Target, the replication protein A 70 kDa DNA-binding subunit from ants (Formicidae), possibly a single domain of it: MYNLTEGALEKIMRDIDVPNPVLQVLSYKKLPRNANKDGSGNDRFRLLISDGQKLNSFTMLSAQLNDLITKNILNDYAICEITKYFMSSVYNNGEYKRVMLILDMEVLVSGDQVGNKIGNPTNIEMKP

Starting design, a nanobody of 116 residues: QVQLQESGGGLVQAGGSLRLSCAASGNISPDWVMGWYRQAPGKEREFVAGILRVKTVYADSVKGRFTISRDNAKNTVYLQMNSLKPEDTAVYYCAADDLRDGEEYWGQGTQVTVSS

In silico complex, binder last:
């Protein structure tokens, strides 16, 4: 059984580096295509991730990692080590949002083997 | 739309150095994540280096030997590759990620060959 890196998400949101955090991917969602519908780009996926204490739903997967999803290596409840990532501030609808971009990761335990959400994590409080 | 063009690849002896350039032809922002990836024959594409503003991230296999940098005035990203090894032989690709619109842009690649 793997232990999640509890507290990692709050640190990451505050731009405190956490090397190689072990997180749970609770689910993922394919983003709708750009409104201009050129259709030439890769699919993009947004992940719901947990460190066992907090959740974050503004996590993007680099399109280079899409094979993890399409080959069902990364699936609901999987435990993953995030080996390379950035935190970015993105302007959207009149405000900035904090977006985590995963550049490289390893699936440590398949979601089929984990089977459940670990702990009882709550949403990260964004701001007042 | 953004187009990326890599240059600077070539043949170099082991232990040598090479500098790759990635010029962007469209609007890019300092807030985009820019990166380098590589693909050796018969292998999957792998992450090499990334830059977001002044922050940099490197694959473990290149850390200490490669340096990614960015010149926003020239709309260009660089990869300085030092202490090159035959294992660094690959096609190197530049990529840009604008997290706002969900688009990821790629260059066509430049060949780097390191001989022993």
């Amino acid at each position: 059984m793997y232990n999640l890196t509890e507290g990692a998400l709050e640190k990451i949101m505050r731009d405190i580096d956490v090397p190689n955090p072990v997180l749970q991917v609770l689910s993922y969602k394919k983003l709708p295509r750009n409104a201009n519908k050129d259709g030439s780009g890769n699919d993009r996926f947004r992940l719901l991730i947990s460190d066992g204490q907090k959740l974050n739903s503004f996590t993007m997967l680099s399109a280079q990692l899409n094979d993890l999803i399409t080959k069902n290596i990364l699936n609901d409840y999987a435990i993953c080590e995030i080996t390379k990532y950035f935190m970015s501030s993105v302007y959207n609808n009149g405000e900035y949002k904090r977006v985590m971009l995963i550049l490289d990761m390893e699936v440590l335990v398949s979601g089929d083997q984990v089977g459940n959400k670990i702990g009882n994590p709550t949403n990260i409080e964004m701001k007042p | 739309q953004v187009q990326l063009q890599e240059s600077g690849g070539g043949l170099v002896q082991a232990g040598g150095s090479l500098r790759l350039s990635c010029a962007a032809s469209g609007n890019i922002s300092p807030d985009w994540v820019m990166g380098w990836y590589r693909q050796a024959p018969g292998k999957e594409r792998e992450f090499v280096a990334g830059i977001l503003r002044v922050k940099t991230v490197y694959a473990d296999s290149v850390k200490g030997r490669f340096t990614i940098s960015r010149d926003n005035a020239k709309n260009t990203v660089y990869l300085q590759m030092n202490s090159l090894k035959p294992e660094d032989t690959a096609v190197y690709y530049c990529a840009a990620d604008d997290l706002r619109d969900g688009e990821e842009y790629w260059g066509q690649g430049t060949q780097v060959t390191v001989s022993s």

Residues are numbered sequentially along each chain, not by an antibody scheme. All structures and effects on binding come from structure prediction, so they are plausible estimates rather than measurements.

The site is mostly a face of strands, where the target's Met60, Phe86, Val90, Val99, Leu101 and Leu103 offer nonpolar surface. The binder's Val33, Leu52 and Val57 gather around target Phe86, while its Leu99 reaches from CDR3 toward target Met60 and Val90. Binder Asp60 and Asp97 form salt bridges with target Lys84 and Arg44, respectively, and the framework's Tyr37 and Trp106 rest against target Gln64.

## Variant 1: G102D

G102D, in CDR3, comes out level with the starting design in the prediction. The glycine's backbone hydrogen bonds to target Arg44; the aspartate loses that bond and leans against target Leu31. A carboxylate is a poor partner for leucine, so the new contact probably offers little. The start remains the working design.

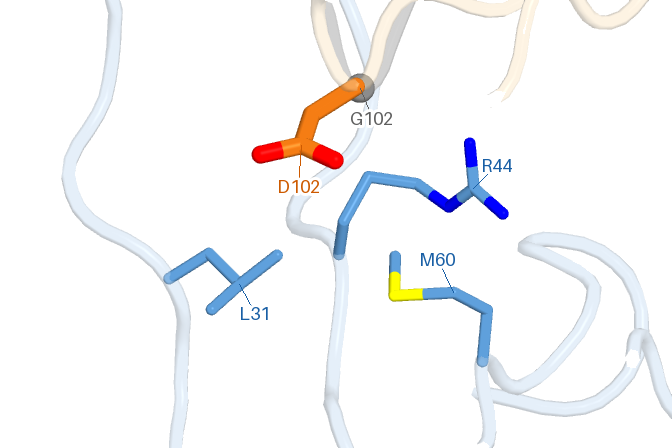
G102D near target Leu31, Arg44 and Met60, with the old side chain in gray, the new one in orange and target residues in blue. Each close-up shows one of several predicted models, with close polar atoms joined by dashes; the text follows the consensus of the predictions, so the two can differ.

## Variant 2: I51F

With I51F in CDR2, the prediction is essentially unchanged. Isoleucine and phenylalanine both only graze target Phe86. Hydrogen bonds appear elsewhere, from binder Tyr37, Arg45 and Glu104 to target Ser62, Gln64 and the Ala63 backbone, respectively, but bring no net gain. Ile51 stays.

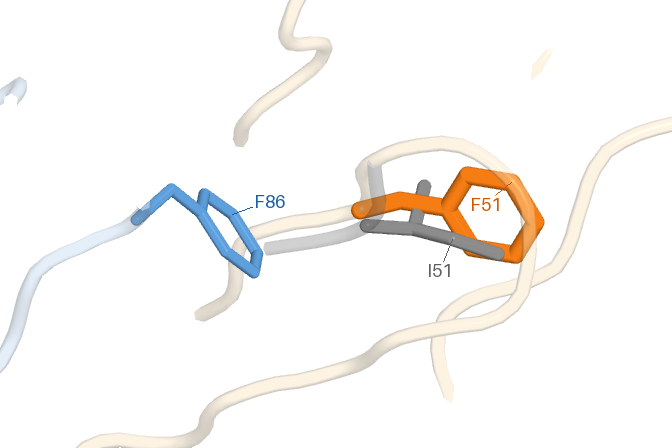
I51F beside target Phe86.

## Variant 3: I51M

I51M also ties with the working design in the prediction. The flexible methionine gets no more purchase on target Phe86 than isoleucine does, and binder Leu99 slips off target Val99. Position 51 seems too marginal to the interface for its shape to matter, and the change is dropped.

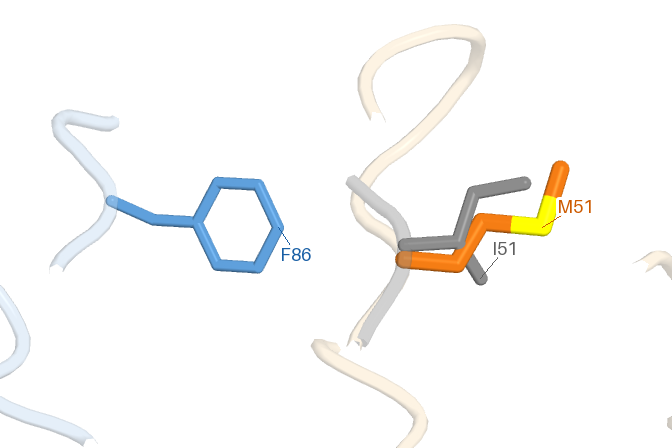
I51M alongside target Phe86.

## Variant 4: I51H, Y58F, L99V

Together, I51H, Y58F and L99V come out even in the prediction. In CDR2, His51 and Phe58 remain at the fringes of target Phe86 and Lys84, like the residues they replace. In CDR3, the shorter valine keeps target Val99 and Leu101 but no longer reaches Met60 or Val90. That reach appears dispensable in this combination. None of the changes is kept.

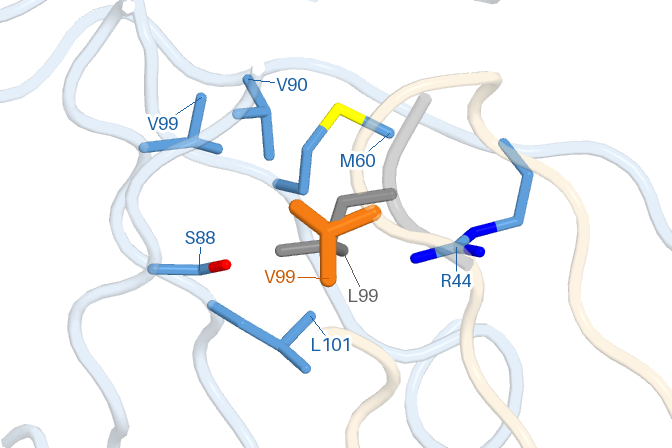
L99V among target Met60, Val90, Val99 and Leu101.

## Variant 5: D31L

The prediction hardly moves for D31L in CDR1. Both side chains merely brush target Ser88, so the leucine finds no nonpolar surface to cover. The distant hydrogen bonds seen with I51F reappear, again without benefit, which suggests they reflect small shifts in the modelled pose. Asp31 is retained.

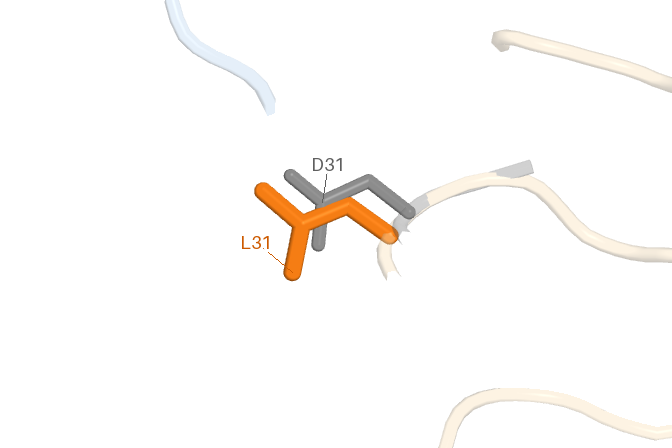
D31L, with no target residue close enough to be drawn.

## Variant 6: V57I, Y58Q, G102F

The combination of V57I, Y58Q and G102F comes out ahead in the prediction. Ile57 keeps valine's contacts with target Lys84 and Phe86, and its extra carbon extends to Leu103. Gln58 makes a backbone hydrogen bond with target Lys84, which the tyrosine only skirted. In place of glycine's bond to target Arg44, Phe102 lays a ring against the target's Leu31 and Met60.

Covering more nonpolar surface is a plausible reason for the gain, though this variant cannot apportion the credit. All three changes enter the working design.

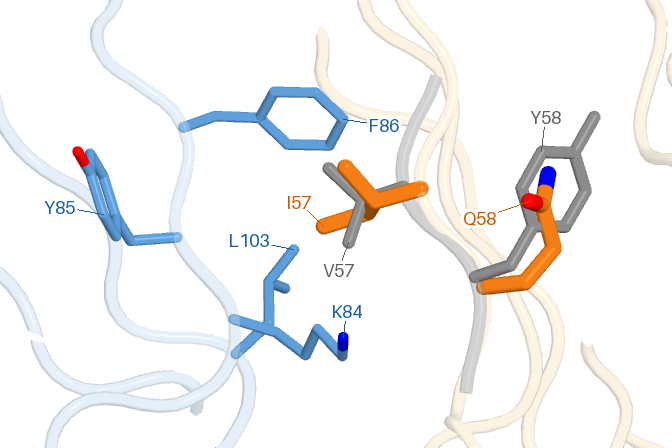
V57I and Y58Q near target Lys84, Tyr85, Phe86 and Leu103.

## Variant 7: G50Y

G50Y in CDR2 falls far behind in the prediction. The glycine scarcely meets target Phe86, whereas tyrosine presses on both Phe86 and Leu103. Meanwhile binder Phe47 loses target Leu103, Gln58 loses its bond to target Lys84, and Asp97 parts from target Leu101. The ring probably wedges apart surfaces that already fit, and it is discarded.

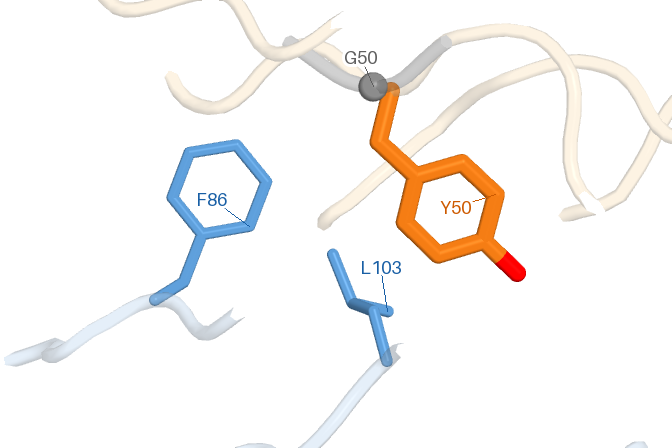
G50Y against target Phe86 and Leu103.

## Variant 8: D31T, D101P, E103Q

D31T, D101P and E103Q leave the prediction about where it was. Thr31 only just reaches target Ser88, and position 101 has no consistent partner before or after. Gln103, like the glutamate, hovers near the target loop around Gly39 and Arg44. Binder Glu104 trades its contact with target Ala63 for a hydrogen bond to Ser40. Removing these acidic groups seems to cost little, but the changes are not carried forward.

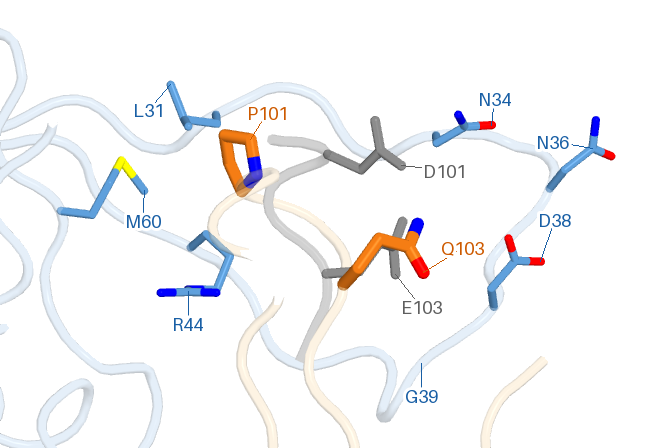
E103Q and D101P near target Asn34, Asn36, Gly39 and Arg44.

## Variant 9: G50M

In the prediction, G50M comes out well behind the working design. Methionine reaches target Leu103, which glycine cannot, while binder Tyr37 gains a hydrogen bond to target Ser62 and Glu104 meets target Arg44. These gains do not explain the drop. Since a flexible chain fares badly just as a ring does, lack of room is the likelier cause. Gly50 stays.

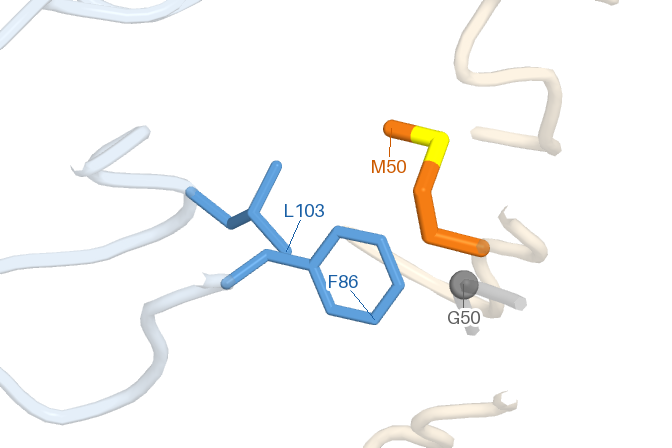
G50M next to target Phe86 and Leu103.

## Variant 10: G50D

G50D lands far behind in the prediction. The complex cannot be modelled reliably, so there are no contacts to compare with glycine's light touch on target Phe86. Burying a charge there would be costly, but the simplest reading of tyrosine, methionine and aspartate together is that this position has little space for a side chain. The glycine is kept.

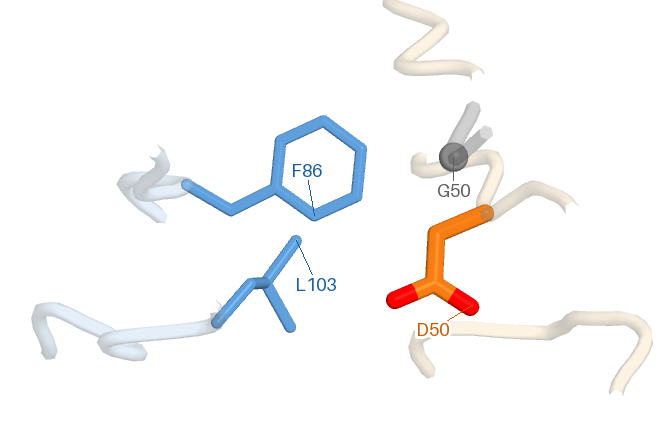
G50D near target Phe86 and Leu103.

## Variant 11: L52N

L52N in CDR2 comes out ahead in the prediction. Leucine lies against target Phe86 and Ser88; asparagine keeps the Phe86 contact and hydrogen bonds to the serine. An amide of similar size likely suits this boundary between aromatic and polar surface better.

Elsewhere, binder Lys55 forms a salt bridge with target Asp17, Phe102 reaches target Val99, and Glu104 moves from target Ala63 to Ser40, while Leu99 loses target Leu101. Asn52 joins the working design.

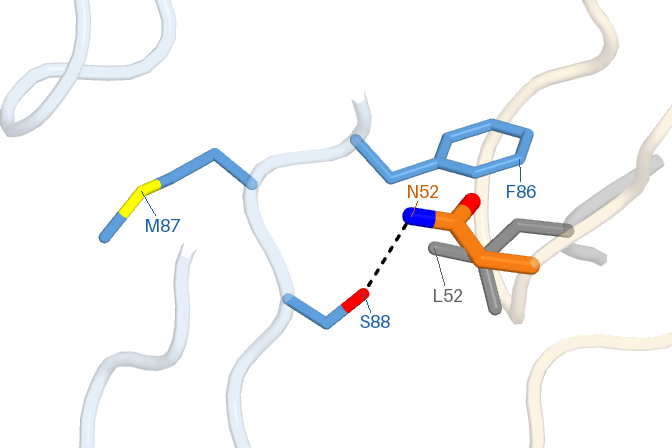
L52N beside target Phe86, Met87 and Ser88.

## Variant 12: Q58Y

Restoring tyrosine with Q58Y gives a level result in the prediction. The backbone hydrogen bond with target Lys84 fades to a glancing contact, binder Lys55 leaves target Phe86, and Leu99 regains target Leu101. Glutamine therefore looks nonessential, pointing to Ile57, Phe102 or both as the source of the gain in variant 6. The working design keeps Gln58.

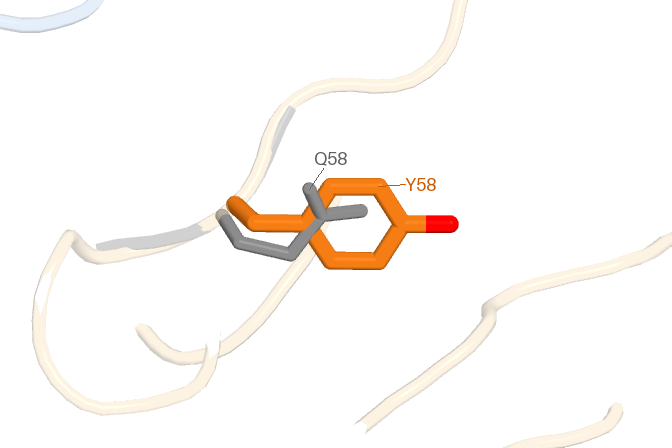
Q58Y, with no target residue near enough to show.

## Variant 13: Y105K

Y105K in CDR3 comes out behind in the prediction. The tyrosine rests on target Asp38 and Gly39, while lysine finds no lasting partner despite the nearby acid. Binder Phe102 also loses target Arg44 and Val99, and Glu104 drifts from target Ser40 back to Ala63. The flat ring may help seat CDR3 against this loop, and Tyr105 remains.

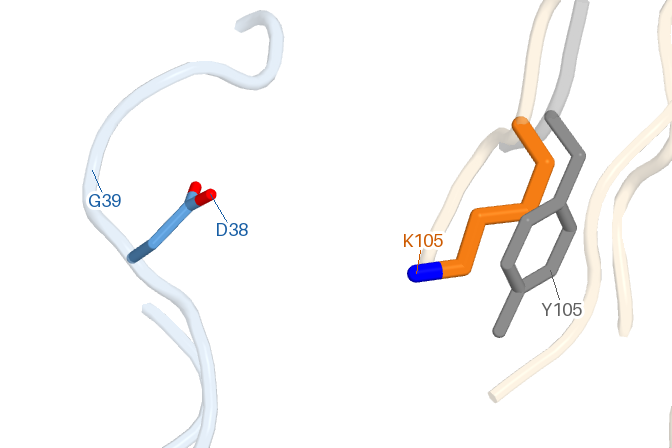
Y105K near target Asp38 and Gly39.

## Variant 14: N52T, I57V, D101E

The prediction puts N52T, I57V and D101E, made together, far behind. Thr52 still touches target Phe86 but lacks the hydrogen bond to Ser88, and Val57 falls short of target Leu103. Glu101 gains a salt bridge and a backbone hydrogen bond with target Lys37, which aspartate only approached.

CDR3 also rearranges: Leu99 exchanges target Val90 for Met60 and Leu101, and Phe102 loses target Val99 and a backbone bond to Arg44. No single change can be blamed, but the new salt bridge does not rescue the set, which is dropped.

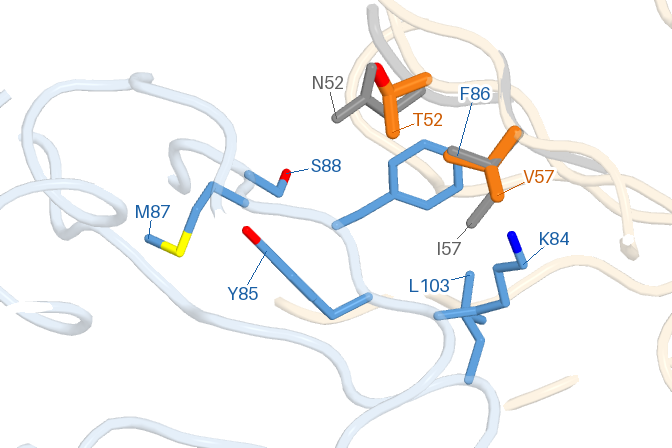
I57V and N52T near target Lys84, Phe86, Ser88 and Leu103.

## Variant 15: L99W

L99W comes out a long way behind in the prediction. Leucine here touches target Val90, and tryptophan spreads over Met60, Ser88, Val99 and Leu101 as well. Although binder Lys55 gains a bond to the target's Tyr85 backbone, Ile57 loses target Leu103, and Gln58 and Phe102 lose their backbone bonds with target Lys84 and Arg44. As valine was tolerated earlier, excess bulk probably displaces the binder. Leu99 is retained.

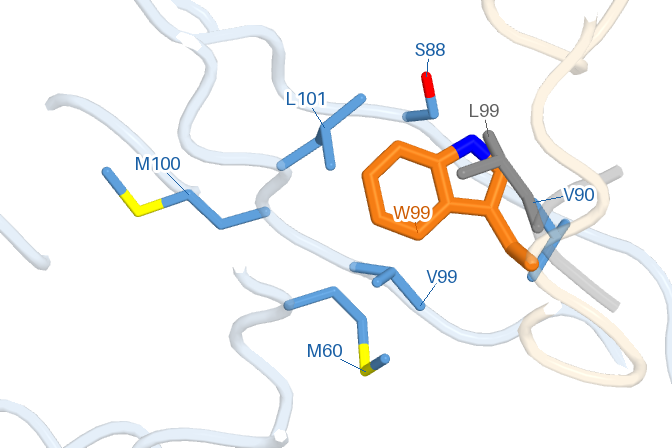
L99W among target Met60, Ser88, Val90, Val99 and Leu101.

## Variant 16: E104N

E104N in CDR3 neither gains nor loses ground in the prediction. Asparagine preserves the backbone pairing and hydrogen bonding with target Ser40 but gives up glutamate's bond to Asn42. Binder Leu99 picks up target Val99 and Leu101, while Phe102 lets go of that valine. The charge seems unnecessary, perhaps because the backbone does much of the work. Glu104 stays.

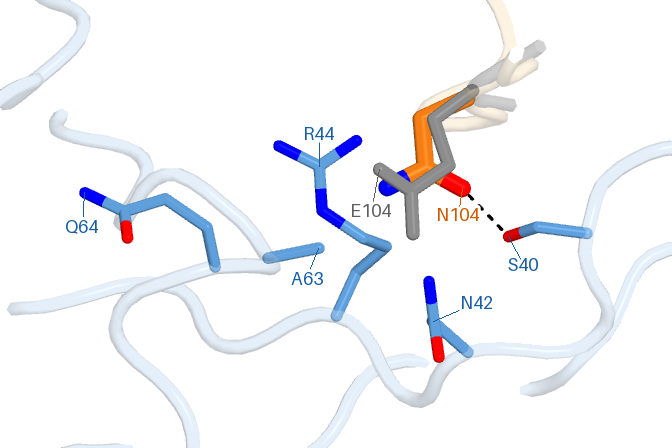
E104N near target Ser40, Asn42 and Arg44.

## Variant 17: D97Y

With D97Y in CDR3, the design comes out ahead in the prediction. The salt bridge to target Arg44 disappears; instead, tyrosine hydrogen bonds to target Ser62 and nestles against it, Leu101 and Leu103. A ring with a polar tip seems well matched to leucines bordered by a serine.

Binder Asp101 now bonds to target Arg44 through the backbone, and Leu99 shifts from target Val90 to Val99 and Leu101. Ile57 loses target Leu103 and Gln58 its bond with target Lys84, yet the balance is favorable and Tyr97 is kept.

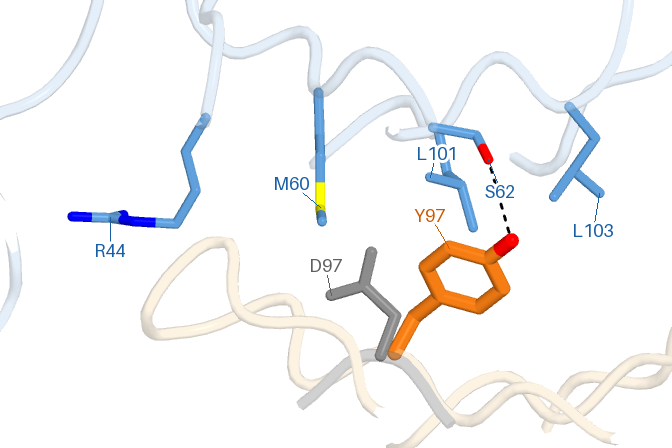
D97Y among target Arg44, Ser62, Leu101 and Leu103.

## What the predictions favor

The best design carries L52N, V57I, Y58Q, D97Y and G102F. It comes out far ahead of the start in the prediction, with a confidently modelled interface.

Final sequence: QVQLQESGGGLVQAGGSLRLSCAASGNISPDWVMGWYRQAPGKEREFVAGINRVKTIQADSVKGRFTISRDNAKNTVYLQMNSLKPEDTAVYYCAAYDLRDFEEYWGQGTQVTVSS

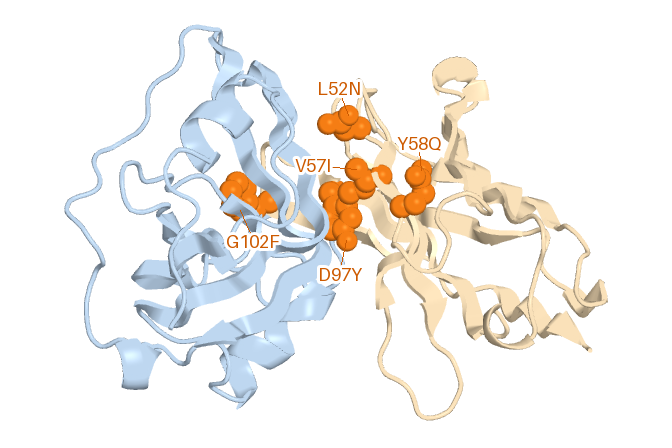
The whole final complex, with the target in pale blue, the binder in pale orange and side chains that differ from the start as orange spheres.

The predictions favor closely fitted nonpolar side chains over the target's strands. Binder Val33 and Ile57 cover target Phe86, Phe47 covers target Leu103, and a modest aliphatic residue at 99 meets target Val99 and Leu101. Phe102 spreads across target Leu31, Phe58 and Met60, although its contribution is never isolated.

Where serines border that surface, the predictions favor side chains that both make close contact and hydrogen bond: Asn52 at target Phe86 and Ser88, and Tyr97 at the target's leucines and Ser62. Around the edge, Tyr105 lies on target Gly39, and binder Asp60, Asp101 and Glu103 pair with target Lys84, Lys37 and Arg44, respectively. Binder positions 31, 51, 58 and 104 appear tolerant of the changes tried.

The things to avoid are replacing Gly50, placing tryptophan at 99 and trading the ring at 105 for lysine. Extra contacts alone are a poor guide: added bulk is predicted to help this binder only where the surrounding interface can accommodate it.